Mutations in a minibinder against DCP2

Target, DCP2 (NUDT20): SMGVPTYGAIILDETLENVLLVQGYLAKSGWGFPKGKVNKEEAPHDCAAREVFEETGFDIKDYICKDDYIELRINDQLARLYIIPGIPKDTKFNPKTRREIRNIEWFSIEKLPCHRNDMTPKSKLGLAPNKFFMAIPFIRPLRDWLSRRFGDSSDSDNGFSSTGSTP

Starting binder: DRRMFRRKLEILERFAEAFDADDSDGMLEAISEFADLLEDSGVSTDLSAFRKAERKLRNRDDISDDSLIMLRASFGVLLENYADQ

Modelled complex:
């Protein structure tokens, strides 16, 4: 494949309302989920833990559930983000690679743009969506995943799932 | 090359502005310029998603918000992977 797979994490707080995003420099100056390219012979979960630790200072190794992830192909490059809920919002995050990471912040899922053209994301957020390019594709799949795992028991549809919940 | 990287970044920003404004002609121009730039640089990458979007926009065919969002993400991926080419 032309693109080396990337692995990382969607870290959520105790309320499940907020996700942790990182902002890099230059090509990565937008906000995105912490992730990076797998090394040769590195297992996906090891890559996710390494990249998340490098970019946020937080070690997800003991929190990873192997089946809890969202996976997308973006221009034929795989991106898998393990879902890590319940991390206290007051957790201290400090990148180990400050030359690569400008900021780390919590963002409300409700206020982030999603990939559907409805009346909400652009006008409600008032944000320049060009700052969230790398996060946007994951937002609707994340909402669907959270609804199935933690939502009301009424499960109103099959849910959109990119990969992680499908046997 | 810093100049080539800056040029690629400027094209991405123009695409993002056109996307926010629902400016089909602006998006088409940015998509075409970015794909042409990568091909002219000799980058061996699959640009079929860009060329498909280019064709649809040129023909005024429908293109979904999901496809446009994924295309915006593809700009980012390609910029990260080929920034200095």
């Amino acid at each position: 494949s032309m693109g080396v797979p990337t692995y990382g994490a969607i870290i959520l707080d105790e309320t499940l309302e907020n996700v942790l995003l990182v902002q890099g420099y230059l090509a990565k100056s937008g906000w995105g989920f912490p992730k990076g390219k797998v090394n040769k012979e590195e297992a996906p979960h090891d890559c996710a833990a390494r990249e998340v630790f490098e970019e946020t200072g937080f070690d997800i190794k003991d929190y990873i559930c192997k089946d809890d992830y969202i996976e997308l192909r973006i221009n034929d490059q795989l991106a898998r983000l393990y879902i890590i809920p319940g991390i206290p919002k007051d957790t201290k995050f400090n990148p180990k690679t400050r030359r690569e990471i400008r900021n780390i912040e919590w963002f409300s899922i409700e206020k982030l743009p999603c990939h559907r053209n409805d009346m909400t994301p652009k006008s409600k957020l008032g944000l320049a969506p060009n700052k969230f390019f790398m996060a946007i594709p994951f937002i609707r799949p994340l909402r669907d995943w959270l609804s199935r795992r933690f939502g009301d028991s009424s499960d109103s549809d099959n849910g959109f799932s990119s990969t992680g919940s499908t046997p | 090359d810093r100049r080539m990287f800056r040029r690629k970044l400027e094209i991405l920003e123009r695409f993002a502005e056109a996307f926010d404004a629902d400016d089909s002609d602006g998006m088409l121009e940015a998509i075409s310029e970015f794909a042409d730039l990568l091909e002219d640089s000799g980058v061996s990458t699959d640009l079929s998603a860009f060329r498909k979007a280019e064709r649809k926009l040129r023909n005024r065919d429908d293109i979904s918000d999901d496809s446009l969002i994924m295309l915006r993400a593809s700009f980012g991926v390609l910029l990260e992977n080929y920034a200095d080419q």

All structures and mutation effects described here were inferred from computational predictions, not measured.

Mutant 1. The starting binder, the first incumbent, received p.Phe19Lys/p.Asp66Ser/p.Asn81Asp. Phe19 (helix 1) had no steady contact; on helix 4, Asp66 grazed target His115 and Asn81 hydrogen-bonded to target Lys37. The mutations were predicted to render the binder far less potent than the incumbent. No reliable pose emerged, leaving the cause unresolved.

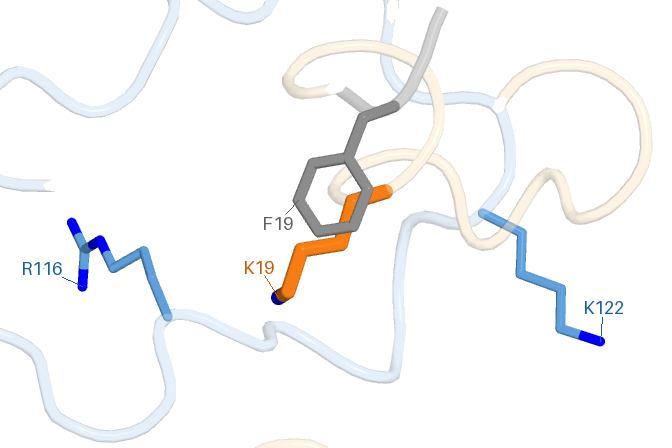
p.Phe19Lys with target Arg116 and Lys122; close-ups show old side chains gray, new ones orange and target residues blue. These views use one predicted model apiece and draw its polar contacts as dashes; some don't hold up in repeat predictions, and the text doesn't count them.

Mutant 2. In p.Asp20Phe/p.Asp66Gly, helix 1 lost an aspartate resting on target Pro129, and helix 4 one grazing target His115. The computed outcome was flat for binding, so the incumbent stayed. In a shifted pose, Phe20 spread across target Pro113, Pro129, Phe133 and Ile136, among others, while Gly66 held no steady contact. Binder Phe5 and Leu12 lost their packing, possibly cancelling any gain.

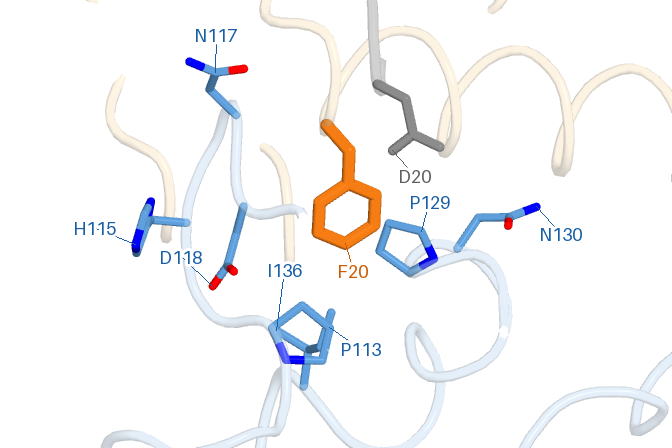
p.Asp20Phe with target Pro113, Pro129, Asn130 and Ile136.

Mutant 3. p.Ile69Leu/p.Ser74His/p.Leu79Trp altered helix 4, where Ile69 lay against target His115, Ile136 and Pro137, Ser74 against Asn75, and Leu79 against Ala27. The binder ended up with far worse predicted binding and was dropped. It could not be placed confidently; the larger histidine and tryptophan may have crowded the interface, but no mutation was isolated.

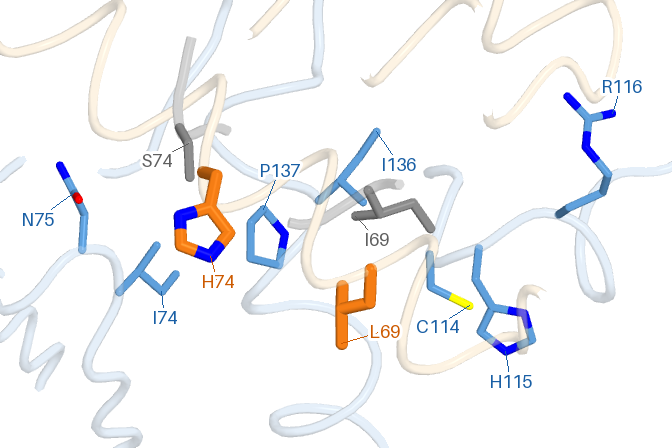
p.Ile69Leu/p.Ser74His with target Asn75, His115, Ile136 and Pro137.

Mutant 4. p.Ala16Gly removed a helix 1 methyl group that touched target Asn130. The modelled interaction gained strength, and this mutant became the incumbent. Gly16 only brushed target Asn130 and Phe133, but binder Asp20 now hydrogen-bonded to the Asn130 backbone, Phe19 reached Phe133 and Leu9 reached Leu26, while some other contacts lapsed. Glycine usually destabilizes helices, but here it may have let helix 1 settle more comfortably against the target.

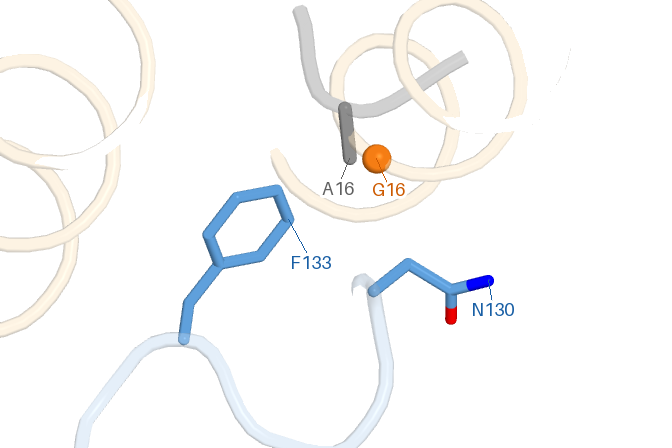
p.Ala16Gly with target Asn130 and Phe133.

Mutant 5. p.Asp65Asn/p.Ile69Leu/p.Glu80Pro fell on helix 4. Asp65 had touched target His115; Ile69, target Phe133, Ile136 and Pro137; and Glu80, target Ala27 and Lys28. The set was a large predicted loss for binding and was discarded. No dependable pose was found. Proline, lacking a backbone amide hydrogen, may have disrupted the helix, though the other mutations could have contributed.

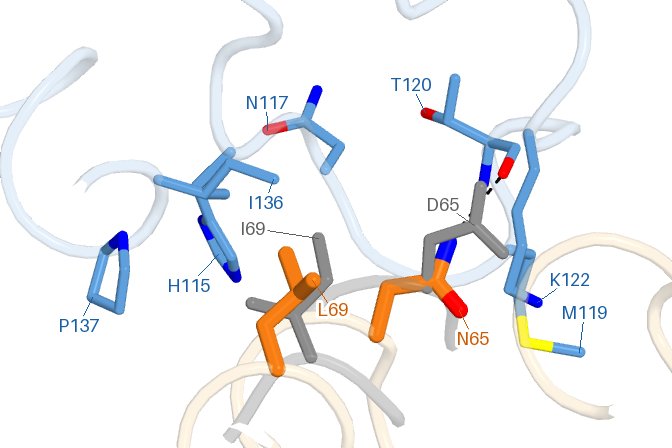
p.Asp65Asn/p.Ile69Leu with target His115, Ile136 and Pro137.

Mutant 6. p.Asp20Glu lengthened a side chain that hydrogen-bonded to target Asn130, including its backbone. It was expected to make the binder less potent, and the incumbent stood. The pose moved: Glu20 formed a salt bridge with target Arg102, and binder Leu9, Ile69 and Met70 lost hydrophobic contacts. In this background, the new charge pair apparently did not repay the displacement.

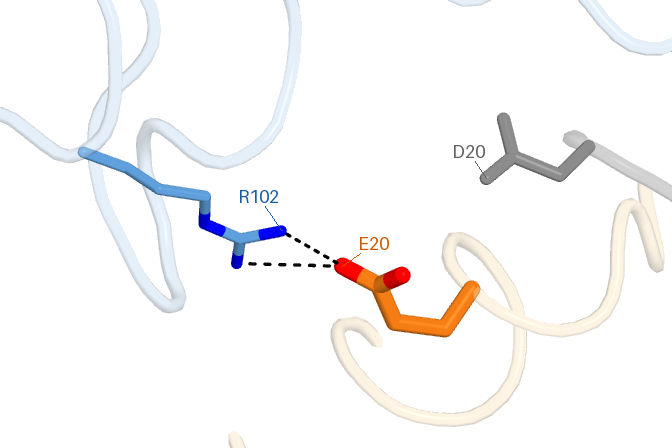
p.Asp20Glu with target Arg102, the old binder overlaid on the new pose.

Mutant 7. p.Phe19Ser replaced a ring lying on target Pro129 and Phe133. Computed against the incumbent, the outcome was negative for binding, and the mutation was not kept. Ser19 merely skimmed target Phe133 and Ile136, the pose shifted, and binder Asp20 lost a hydrogen bond to Asn130. A small polar side chain probably could not replace the ring's packing.

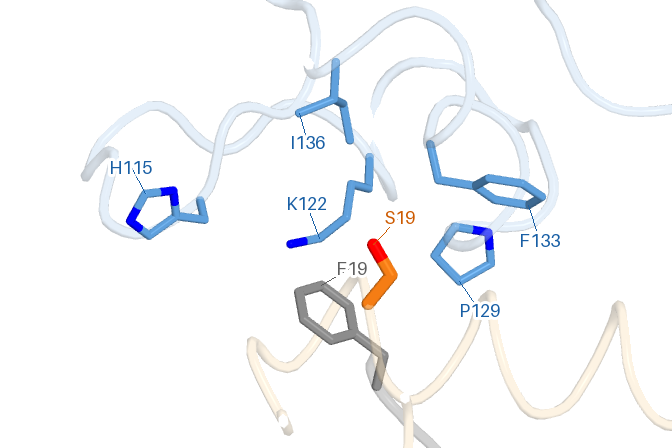
p.Phe19Ser with target Pro129, Phe133 and Ile136.

Mutant 8. Next came p.Phe5Leu/p.Asp61Glu/p.Arg72His. Phe5 (helix 1) had covered target Leu26 and Ala27, loop residue Asp61 had no steady partner, and Arg72 (helix 4) leaned on target Phe133. The binder ended up binding better in the prediction and became the incumbent. Leu5 barely reached Leu26, Glu61 stayed free and His72 kept Phe133. Binder Leu12 and Met70 regained target Phe133 and Ile74, respectively, though other contacts were lost. The compact histidine ring may have suited Phe133, but the credit could not be divided.

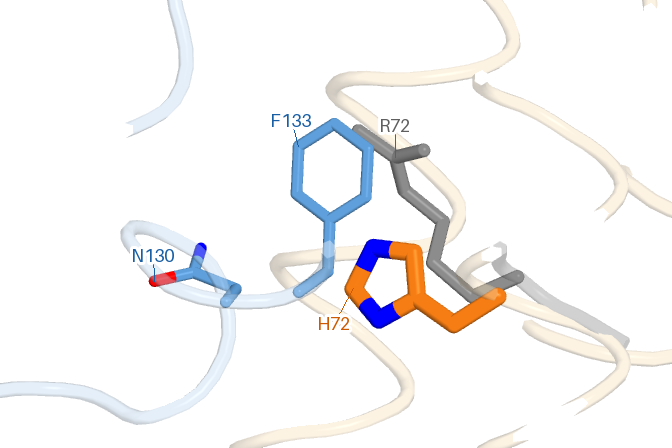
p.Arg72His with target Asn130 and Phe133.

Mutant 9. p.Asp20Glu/p.Asp46Asn changed an aspartate resting on target Asn130 and a loop aspartate grazing target Asn75. The predicted interaction kept about the strength of the incumbent, which was retained. Glu20 lay on target Pro129, Asn46 hydrogen-bonded to Asn75, and binder Asp84 paired with target Lys37. These polar contacts may have been too exposed to water to add much.

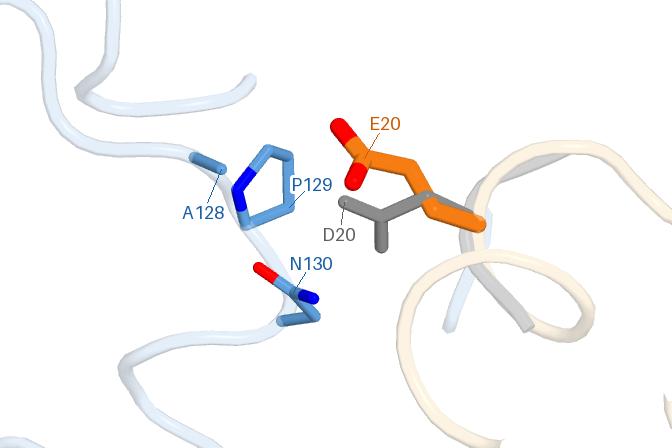
p.Asp20Glu with target Ala128, Pro129 and Asn130.

Mutant 10. In p.Asp20Glu/p.Leu79Ile, the outgoing residues touched target Asn130 and Ala27, respectively. The pair was a predicted gain for binding and gave the new incumbent. Glu20 again lay on target Pro129, Ile79 kept Ala27, and binder Leu5 joined it there. Since Glu20 had brought no gain in mutants 6 and 9, better packing around Ala27 was a plausible cause, although Ile79 was never tested alone.

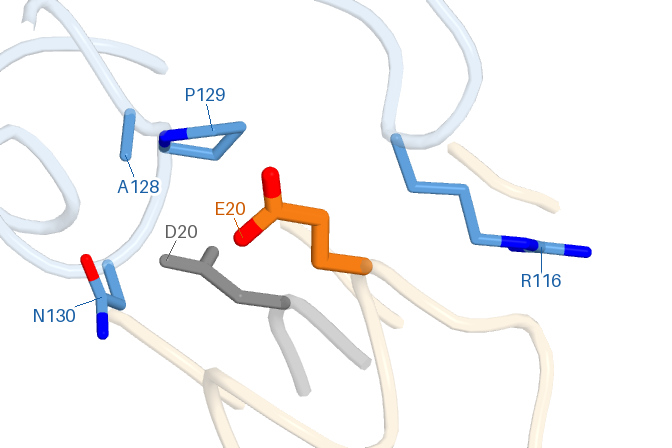
p.Asp20Glu with target Arg116, Pro129 and Asn130.

Mutant 11. p.Asp46Leu/p.Val77Tyr replaced the loop aspartate near target Asn75 and a helix 4 valine seated on target Ile74 and Gln77. The mutations were predicted to leave the binder far less potent and were rejected. Leu46 still only grazed Asn75. Tyr77 reached target Lys35, Ile74 and Met134, hydrogen-bonding to the Met134 backbone, but binder Leu9, Met70 and His72 lost contacts. The bulky ring may have pried neighboring packing apart.

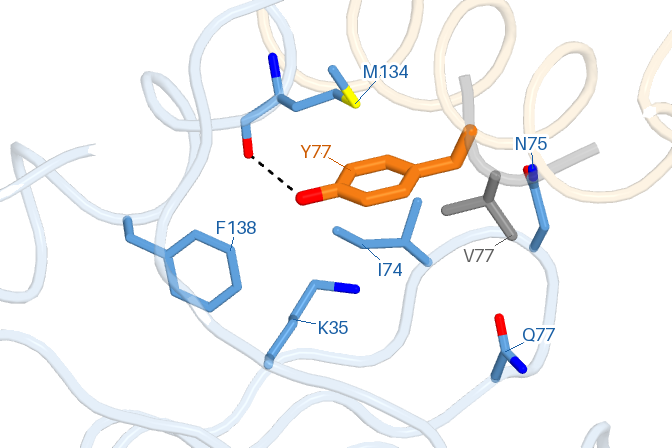
p.Val77Tyr with target Lys35, Ile74, Gln77 and Met134.

Mutant 12. p.Thr45His changed a loop residue in marginal contact with target Asn75. The computed outcome was flat for binding, leaving the incumbent in place. His45 brushed target Ser1, and the backbone of binder Asp46 hydrogen-bonded to Asn75. Position 45 seemed too peripheral to matter much.

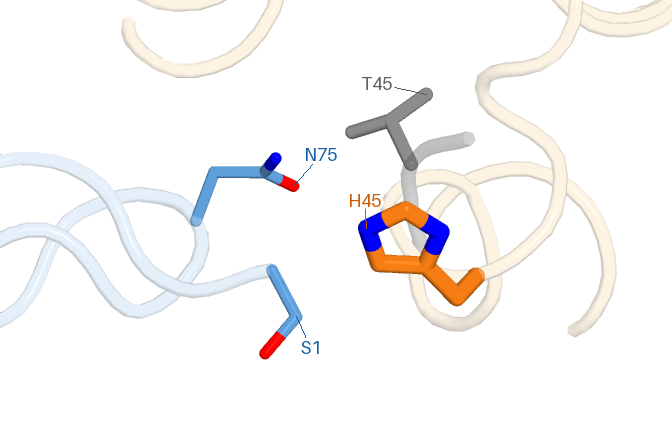
p.Thr45His with target Ser1 and Asn75.

Mutant 13. p.Ile69Leu/p.His72Ile/p.Val77Asp ran along helix 4. Ile69 had packed against target Ile136 and Pro137, His72 against Asn130 and Phe133, and Val77 against Ile74 and Gln77. Predicted binding ended up far worse, and the mutant was set aside. Leu69 kept only Ile136, Ile72 kept only Phe133, and Asp77 left its packing partners to hydrogen-bond with target Asn75. Binder Asn81 lost its hydrogen bonds. Thinner packing and a charge beside hydrophobic Ile74 were likely contributors.

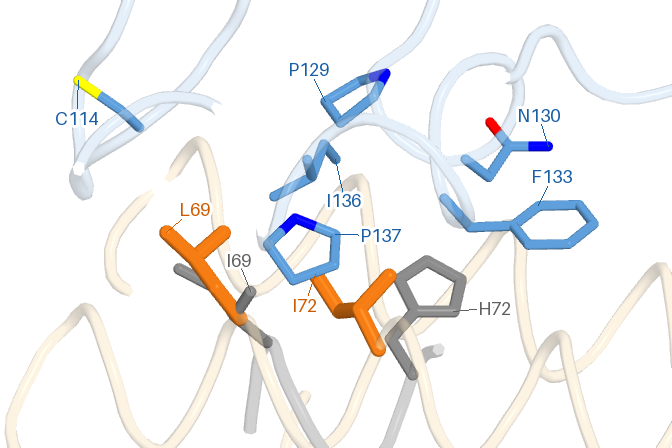
p.Ile69Leu/p.His72Ile with target Asn130, Phe133, Ile136 and Pro137.

Mutant 14. p.Gly16Ile/p.Glu17Tyr/p.Ile79Val altered two helix 1 residues skimming target Asn130, plus the isoleucine on target Ala27. The modelled interaction lost much strength against the incumbent, which stayed. Ile16 pressed on target Asn130 and Phe133, Tyr17 found no steady partner, and Val79 kept Ala27. Binder His72 lost Asn130 and Leu5 lost Ala27. Crowding at position 16 would fit mutant 4, but the shorter Val79 may also have mattered.

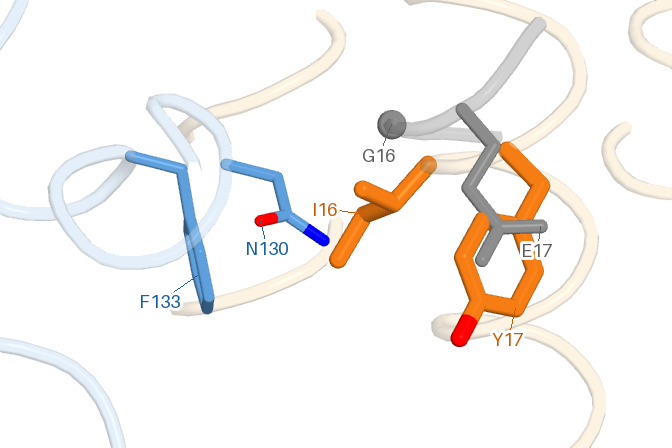
p.Gly16Ile/p.Glu17Tyr with target Asn130 and Phe133.

Mutant 15. p.Phe19Tyr/p.Ala35Val changed a ring now resting on target Arg116 and a helix 2 alanine without steady contact. The pair was predicted to be binding-neutral and was not adopted. Tyr19 kept the packing and hydrogen-bonded to the Arg116 backbone, while Val35 stayed clear of the target. Preserving the ring probably mattered more than adding a hydroxyl.

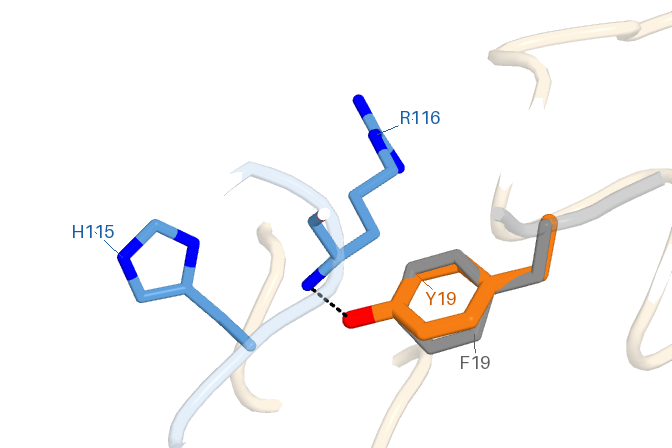
p.Phe19Tyr with target His115 and Arg116.

The best design was mutant 10, carrying p.Phe5Leu/p.Ala16Gly/p.Asp20Glu/p.Asp61Glu/p.Arg72His/p.Leu79Ile. It had a confidently modelled interface and far better predicted binding than the start.

Final binder: DRRMLRRKLEILERFGEAFEADDSDGMLEAISEFADLLEDSGVSTDLSAFRKAERKLRNREDISDDSLIMLHASFGVLIENYADQ

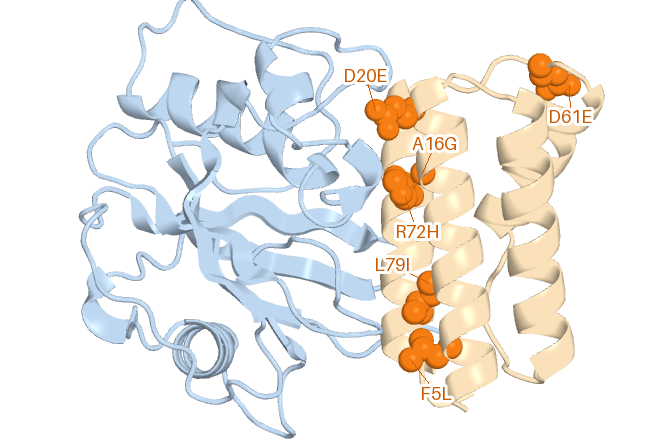
The final complex, with the target pale blue, the binder pale orange and side chains differing from the start as orange spheres.

The predictions favored compact hydrophobic side chains on helix 4: Ile69 on target Ile136 and Pro137, Met70 and Ala73 on Ile74 and Pro137, Val77 on Ile74 and Gln77, and Ile79 on Ala27. Binder His72 and Leu12 covered target Phe133, and Leu5 and Leu9 met Ala27 and Leu26. Helix 1 fared best with glycine at 16 and an aromatic ring at 19, while the effect of Glu20 depended on context. Polar residues completed the modelled interface: binder Asp22 and Asp65 formed salt bridges with target Arg116, and Asn81 hydrogen-bonded to target Lys37 and Gln77.

The predictions argued against serine at binder position 19 and, with less certainty because these mutations came in groups, against bulk at 16, bulk or charge at 77, leucine at 69 and proline at 80. Added contacts tended not to improve predicted binding when existing packing was lost.